# Reading an antibody interface on RepB, mutation by mutation

A helical glutamate on the plasmid replication protein RepB, from Gammaproteobacteria, reaches between the heavy and light chains of our starting antibody Fv. All structures and binding effects here are computed predictions, not measurements.

Target sequence: MEIRILRELYHEGLLKKASVVPAPMEQDRWLLVFERLNGAQEKITRARTDQEKVYKRINGALVDAREIGFKSVTVEFQ

Starting antibody: VH: EVQLQQSGAELVKPGASVKISCKASGYTYTDYAMNWVKQSRGKSLEWIGYIDYLIGSTNYNQRFKGKATLTVDKSSSTAYIQLNSLTSEDSAVYYCARIEITGNIISIYWGQGTSVTVSS VL: DIVMTQTTSSLSASLGDRVTISCRASQDVENRVNWYQQKPDGTVKLLLYYADNLESGVPSRFSGSGSGTDYSLTISNLEPEDIATYYCQQKNSHPKTFGGGTKLEIK

Predicted complex (target, then binder):
Amino acid sequence: MEIRILRELYHEGLLKKASVVPAPMEQDRWLLVFERLNGAQEKITRARTDQEKVYKRINGALVDAREIGFKSVTVEFQ
Amino acid sequence: EVQLQQSGAELVKPGASVKISCKASGYTYTDYAMNWVKQSRGKSLEWIGYIDYLIGSTNYNQRFKGKATLTVDKSSSTAYIQLNSLTSEDSAVYYCARIEITGNIISIYWGQGTSVTVSS
Amino acid sequence: DIVMTQTTSSLSASLGDRVTISCRASQDVENRVNWYQQKPDGTVKLLLYYADNLESGVPSRFSGSGSGTDYSLTISNLEPEDIATYYCQQKNSHPKTFGGGTKLEIK
Repeated sequence: MEIRILRELYHEGLLKKASVVPAPMEQDRWLLVFERLNGAQEKITRARTDQEKVYKRINGALVDAREIGFKSVTVEFQ
Repeated sequence: EVQLQQSGAELVKPGASVKISCKASGYTYTDYAMNWVKQSRGKSLEWIGYIDYLIGSTNYNQRFKGKATLTVDKSSSTAYIQLNSLTSEDSAVYYCARIEITGNIISIYWGQGTSVTVSS
Repeated sequence: DIVMTQTTSSLSASLGDRVTISCRASQDVENRVNWYQQKPDGTVKLLLYYADNLESGVPSRFSGSGSGTDYSLTISNLEPEDIATYYCQQKNSHPKTFGGGTKLEIK
């Protein structure tokens, strides 16, 4: 899901949690995951390629979560 | 296609309360927020607030806190707005607007509007 | 509150014309602008979301543009069914706020 649409979900009260998790099978890489009220998960994708955004550093994921509107983010380590 | 059917017009006295319903028909519940909008005669639209379908969390325009109460009944797919302590300034058409976001698509479905007339 | 200003309250145009309806926000709203059509019977529908994304089922003669504080709705090749009042709305900050509307009449 594009970051601009995730911000719409946030502003409609439809996102309950943001989490930074390790990217599967990619050492030292991170994903930013959002949980909808119904428990479904959403991830940031690039607007042009529709590919999931993988972060080299946790700080990049935190910047995006703040842009969406989150005041706090859970970071999960392996 | 989702269709929203609002309850009928209300003619009420000052100081009364009214409760307007907004019932979804058509297919399948999804994640949504129900927004409510007021339109006074010959004026623009004012956003009242929204309520989420699952836990009933609300967000109100500060101007409508204490005036409006938003609720949902999940079993009947019906959202409600209750307007309290009515005055002539509350005379307006009230719309429900259901916002659904799936994938990168935003869909907004509007009810037909409910006229509320407050008269002495 | 973010004020949305539609300076033109009423507009007259001929069938087949191209019209542009302007909307100005009191601060940057980051393209979080919706456009709505309200028919004379009170029926409201979404035309555009996120400034320039056309809603499903809306004719392609409707288009949106703008950024920052300045946004516009363009209707090309006007048809009789386009007789309506057009509202912009910002969704960048709560409370969500609407413009005053622009009534389109066809002569």

That glutamate is the target's Glu12. Antibody residues are marked heavy or light and numbered sequentially along each chain; all others belong to RepB. Each step is compared with the reference, the best design so far.

## Light p.Arg32Asn

What happens when a charged contact turns neutral? Light Arg32 forms a salt bridge with Glu8, hydrogen-bonds to Arg4's backbone and lies against the like-charged Arg7.

The variant is predicted to bind worse. Asparagine hydrogen-bonds to Arg7 and His11, but the salt bridge goes, as do heavy Tyr50's backbone hydrogen bonds. Those losses probably outweigh any relief from repulsion.

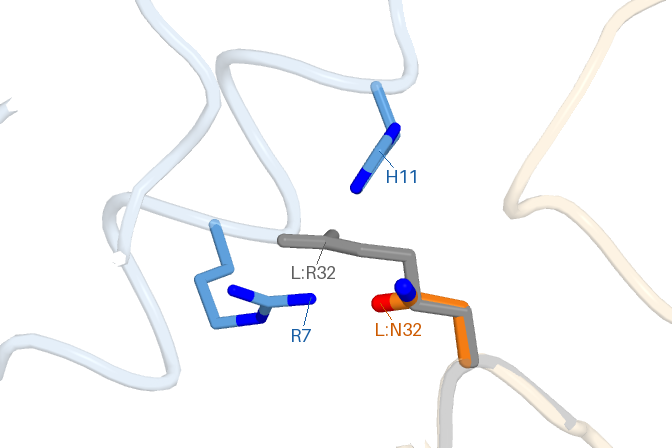
Light p.Arg32Asn near Arg7 and His11, with the old side chain gray, the new one orange and target residues blue. Dashes in these pictures mark polar contacts in a single prediction; some don't hold up in repeat predictions, and the text doesn't count them.

## Heavy p.Ala33Tyr and p.Asn104Ile

How do two more hydrophobic residues fare? Heavy Ala33 rests against Glu12, while heavy Asn104 contacts Ile5 and hydrogen-bonds to Glu2's backbone.

Predicted binding is far worse, and no reliable complex emerges. Tyrosine may crowd Glu12, and isoleucine's side chain cannot hydrogen-bond, but either could be responsible.

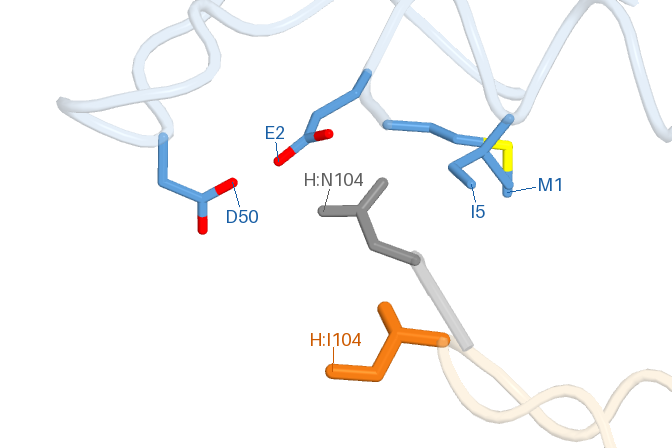
Heavy p.Asn104Ile overlaid on the reference pose near Met1, Glu2 and Ile5.

## Heavy p.Gly103Phe

Is there room for a ring in CDR-H3? Heavy Gly103 only grazes Met1 and Ile5.

The phenylalanine variant is predicted to bind worse, with an uncertain pose. The loop may need glycine's small size or flexibility.

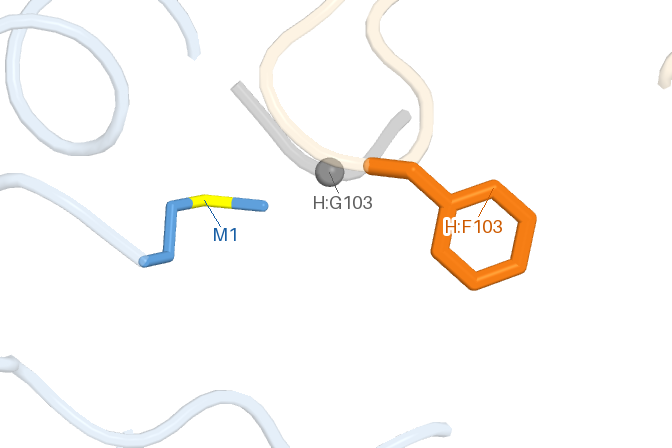
Heavy p.Gly103Phe beside Met1.

## Heavy p.Tyr50Trp and p.Ile101Leu

Can related side chains stand in? Heavy Tyr50 covers His11 through Gly13, making two hydrogen bonds to their backbone. Heavy Ile101 sits against Glu8 and Leu9, its backbone bonded to Arg36.

This pair is predicted to bind far worse and cannot be placed with confidence. Losing tyrosine's hydroxyl or changing isoleucine's branching might each spoil a close fit.

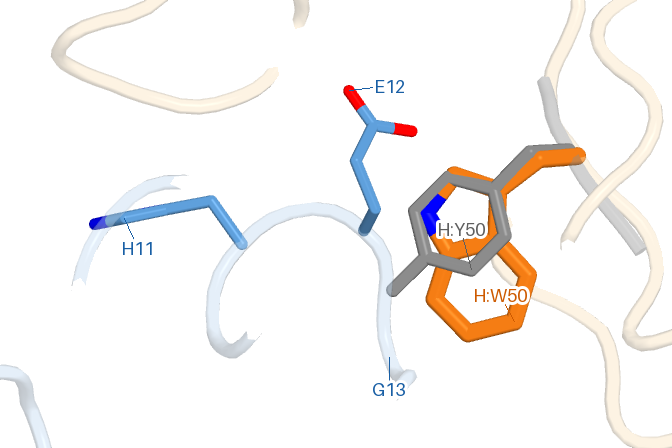
Heavy p.Tyr50Trp overlaid on the reference pose near His11, Glu12 and Gly13.

## Light p.Val29Ile

Does one extra carbon in CDR-L1 matter? Light Val29 has no consistent contact with RepB.

The design is predicted to bind better and becomes the reference. Isoleucine stays off the target too, but light Tyr50 gains a hydrogen bond to Arg4's backbone and light Asn92's backbone gains one to Arg7, while light Glu30 loses its Arg7 salt bridge. The effect seems indirect, perhaps through loop packing.

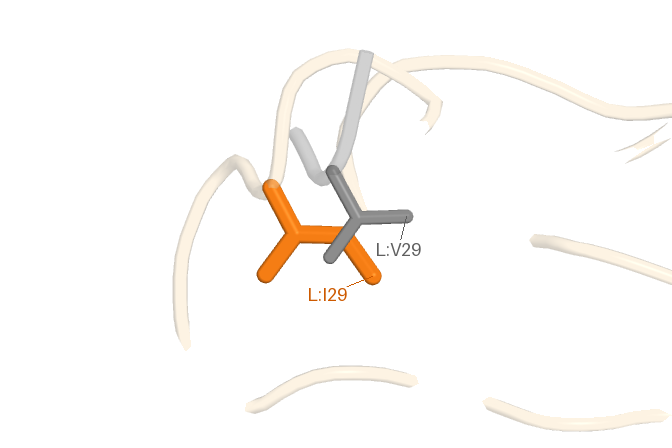
Light p.Val29Ile, with no target residue close enough to draw.

## Heavy p.Asn35Ile and p.Tyr53Trp

Can hydrophobic surface replace polar groups? Heavy Asn35 hydrogen-bonds to Glu12, and heavy Tyr53 leans on Leu37.

The prediction is for far worse binding, without a dependable pose. Depriving Glu12 of a partner is a plausible cause, though tryptophan's bulk may contribute.

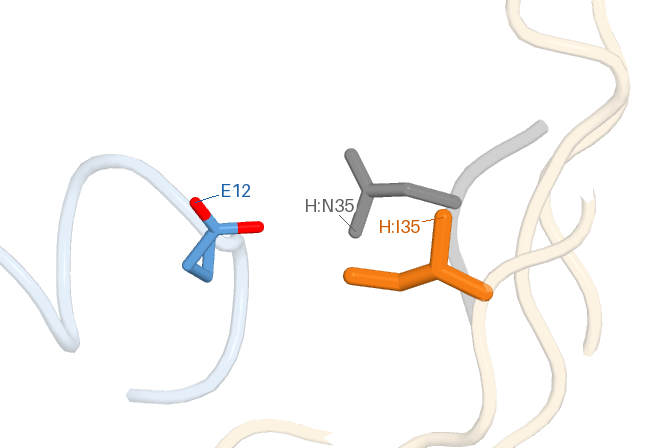
Heavy p.Asn35Ile beside Glu12.

## Heavy p.Ile55Asn

What does a polar residue do in CDR-H2? Heavy Ile55 makes no lasting target contact.

With asparagine, the antibody is predicted to bind better, and the mutation is kept. Heavy Asn55 meets Leu37, heavy Asp52 reaches Gly13 and heavy Leu54 reaches Asn38, although heavy Ala33 eases off Glu12 and light Tyr50 loses its Arg4 hydrogen bond. Asparagine is common in turns and may help this loop settle.

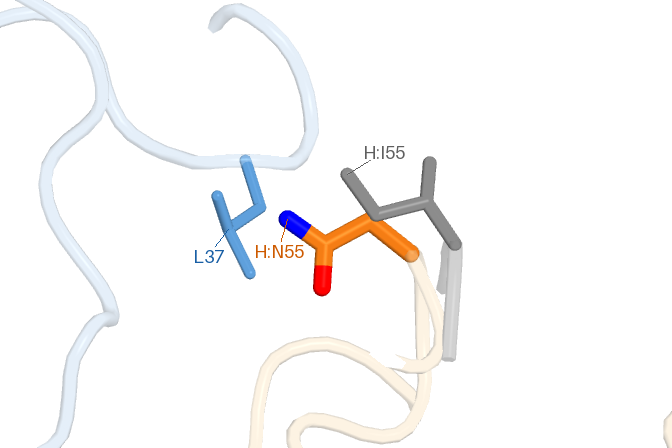
Heavy p.Ile55Asn beside Leu37.

## Heavy p.Gly103Pro

How does CDR-H3 respond to rigidity? Heavy Gly103 still just brushes Met1 and Ile5.

Proline is predicted to bind far worse. It touches the same residues lightly, but neighboring heavy Asn104 loses its hold on Glu2 and Ile5. Together with the phenylalanine result, this suggests a loop shape that depends on glycine.

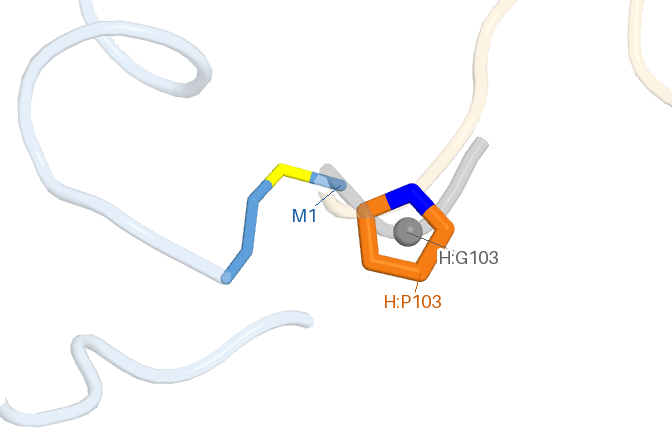
Heavy p.Gly103Pro beside Met1.

## Heavy p.Asn55Leu and light p.Asn92Glu

What about offering leucine to a leucine and an acid to an arginine? Heavy Asn55 contacts Leu37, and light Asn92's backbone hydrogen-bonds to Arg7.

The combination is predicted to bind worse. Both contacts survive, and light Glu92 even adds a salt bridge to Arg7, so the contacts do not explain the decline.

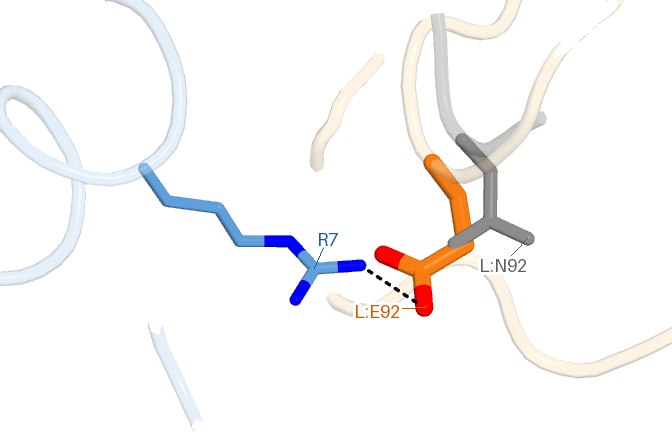
Light p.Asn92Glu beside Arg7.

## Heavy p.Ala33Asp

Can a small position carry a charge? Heavy Ala33 now sits just within reach of Glu12 and Leu14.

Binding is predicted to be far worse, and the pose is unresolved. Aspartate probably repels Glu12, though crowding would fit both this and the earlier tyrosine variant.

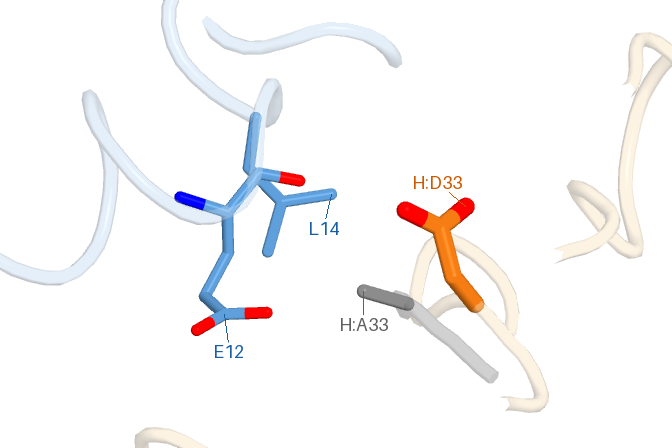
Heavy p.Ala33Asp near Glu12 and Leu14.

## Heavy p.Leu54Arg

Does a long, charged side chain suit this edge? Heavy Leu54 lies against Leu37 and Asn38.

The arginine variant is predicted to bind far worse. It keeps touching Leu37 and hydrogen-bonds to its backbone, but heavy Tyr50 loses its bond to Gly13, heavy Asp52 leaves Gly13 and heavy Asn55 leaves Leu37. One new bond apparently costs the surrounding fit.

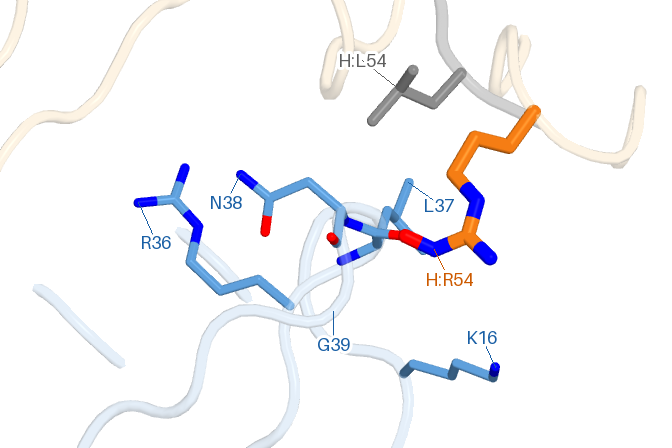
Heavy p.Leu54Arg near Arg36, Leu37 and Asn38.

## Heavy p.Asp31Asn and light p.Lys91Arg

How exact must the salt bridges be? Heavy Asp31 pairs with Arg36 and hydrogen-bonds to Asn38, while light Lys91 bridges Glu8 and Glu12.

These mutations are predicted to bind far worse, leaving no trustworthy pose. One removes a charge and the other reshapes one; their effects cannot be separated.

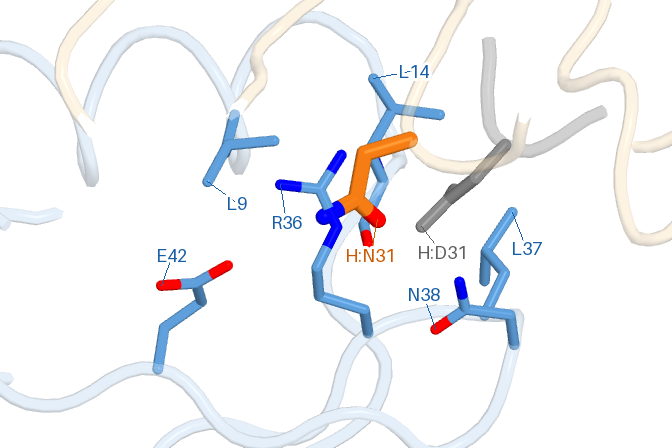
Heavy p.Asp31Asn overlaid on the reference pose near Arg36, Leu37 and Asn38.

## Heavy p.Asp52Thr and light p.Asn92Arg

What follows from removing an acid and adding a base? Heavy Asp52 touches Gly13 and Leu37, and light Asn92's backbone bonds to Arg7.

The pair is predicted to bind better and forms the new reference. Threonine keeps the same contacts, while light Arg92 loses the hydrogen bond and sits near the like-charged Arg7. Salt bridges return from light Glu30 to Arg7 and light Arg32 to Glu8, and light Tyr50 meets Glu8. These gains may explain the result, but neither mutation can be credited alone.

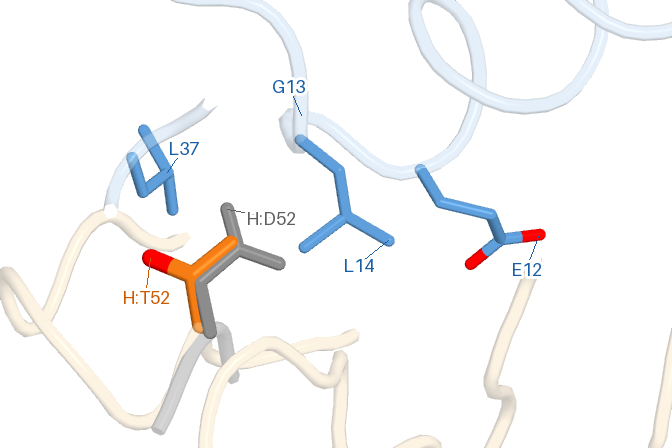
Heavy p.Asp52Thr near Glu12, Gly13, Leu14 and Leu37.

## Heavy p.Tyr29His

Does ring size count in CDR-H1? Heavy Tyr29 makes only glancing contact with Arg36.

Predicted binding is about the same, so tyrosine stays. Histidine has no steady contact, suggesting that the original touch adds little.

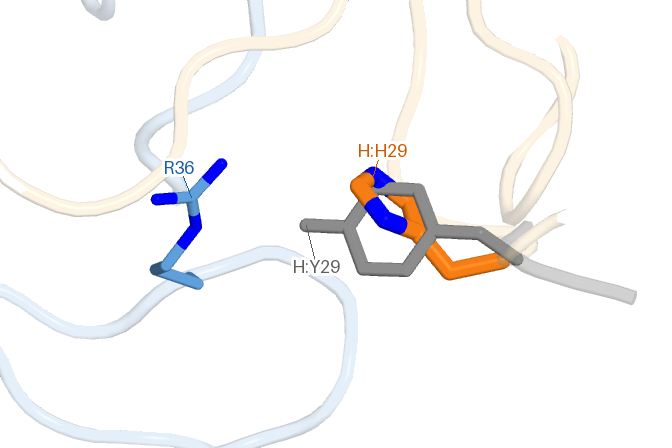
Heavy p.Tyr29His beside Arg36.

## Light p.Val33Leu

What does enlarging another CDR-L1 valine do? Light Val33 has no regular contact with RepB.

The prediction hardly moves, and valine remains. Leucine is also clear of the target and presumably fits without disturbing the loop.

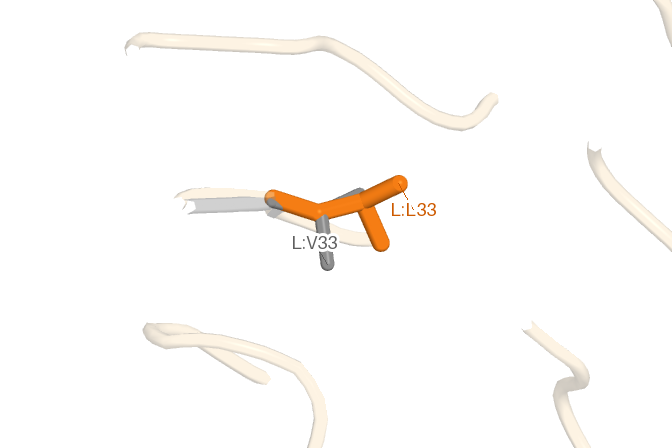
Light p.Val33Leu, with no target residue close enough to draw.

## Light p.His94Ser

How much does a histidine pairing contribute? Light His94 rests on His11 and hydrogen-bonds to its side chain and backbone.

Serine is predicted to bind about as well and is not adopted. It scarcely reaches His11, so those bonds may do little more than replace bonds to water.

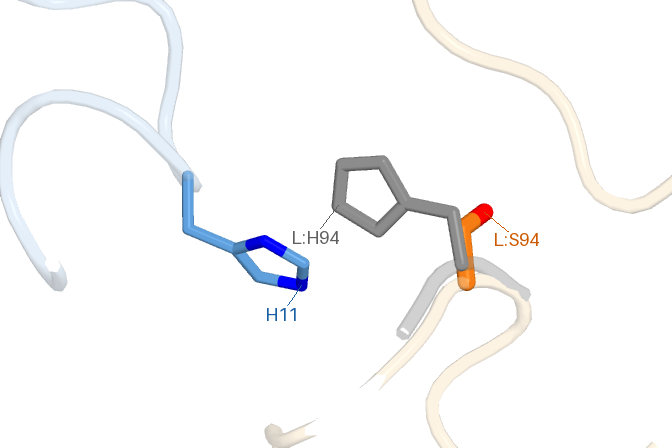
Light p.His94Ser beside His11.

## Light p.Asn53Thr

Can a hydroxyl substitute for an amide? Light Asn53 hydrogen-bonds to Arg4.

Binding is predicted to be essentially unchanged, and the reference stands. Threonine only skims Arg4, which suggests that this bond is dispensable.

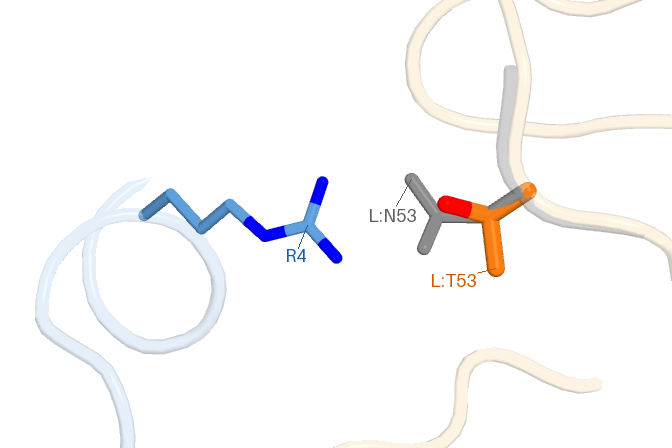
Light p.Asn53Thr beside Arg4.

## Light p.His94Met

What if the partner for His11 is nonpolar? Light His94 supplies both packing and hydrogen bonds there.

Methionine leaves predicted binding about level, so histidine stays. It keeps the packing, and heavy Tyr50 picks up a bond to His11's backbone. As with serine, the position appears tolerant.

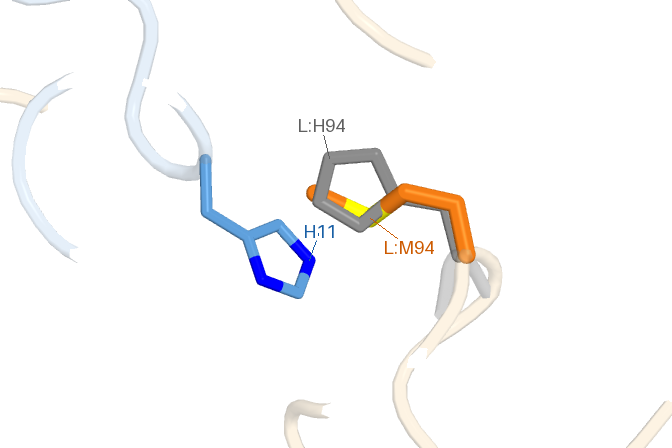
Light p.His94Met beside His11.

## What RepB wants from a binder

The best design carries heavy p.Asp52Thr and p.Ile55Asn with light p.Val29Ile and p.Asn92Arg. It is predicted to bind far better than the start, with a confidently modelled interface.

Final antibody: VH: EVQLQQSGAELVKPGASVKISCKASGYTYTDYAMNWVKQSRGKSLEWIGYITYLNGSTNYNQRFKGKATLTVDKSSSTAYIQLNSLTSEDSAVYYCARIEITGNIISIYWGQGTSVTVSS VL: DIVMTQTTSSLSASLGDRVTISCRASQDIENRVNWYQQKPDGTVKLLLYYADNLESGVPSRFSGSGSGTDYSLTISNLEPEDIATYYCQQKRSHPKTFGGGTKLEIK

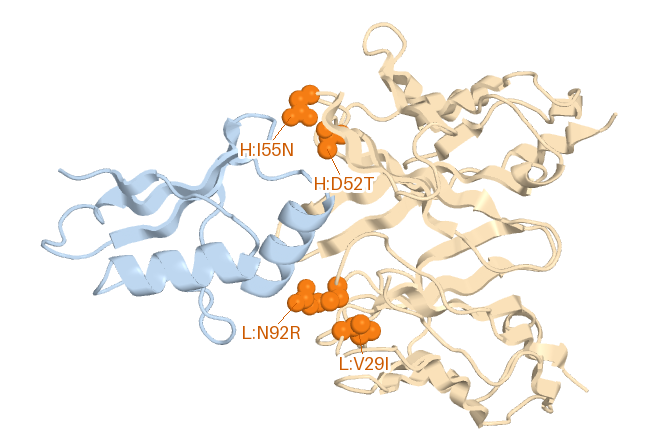
The final complex, with RepB pale blue, the antibody pale orange and mutated side chains as orange spheres.

The predictions favor positive and polar partners for the acidic helix: light Arg32 and Lys91 at Glu8, and light Lys91, light Lys96 and heavy Asn35 at Glu12. Acids answer the target's arginines, with light Glu30 at Arg7 and heavy Asp31 at Arg36.

Around these charges, the favored design fits heavy Tyr50 against Gly13, heavy Ile101 against Leu9, and heavy Thr52, Leu54 and Asn55 around Leu37. Heavy Asn104 holds the N-terminus, with flexible Gly103 beside it, and light Ile29 seems to help from behind the interface. Many of these residues change only in pairs or not at all, so their individual worth is uncertain.

The predictions argue against an acid at heavy 33, arginine at heavy 54, bulk or rigidity at heavy 103, and losing the charge at light 32. They leave more freedom at heavy 29 and light 33, 53 and 94, and they favor preserving the neighboring fit over adding any one new bond.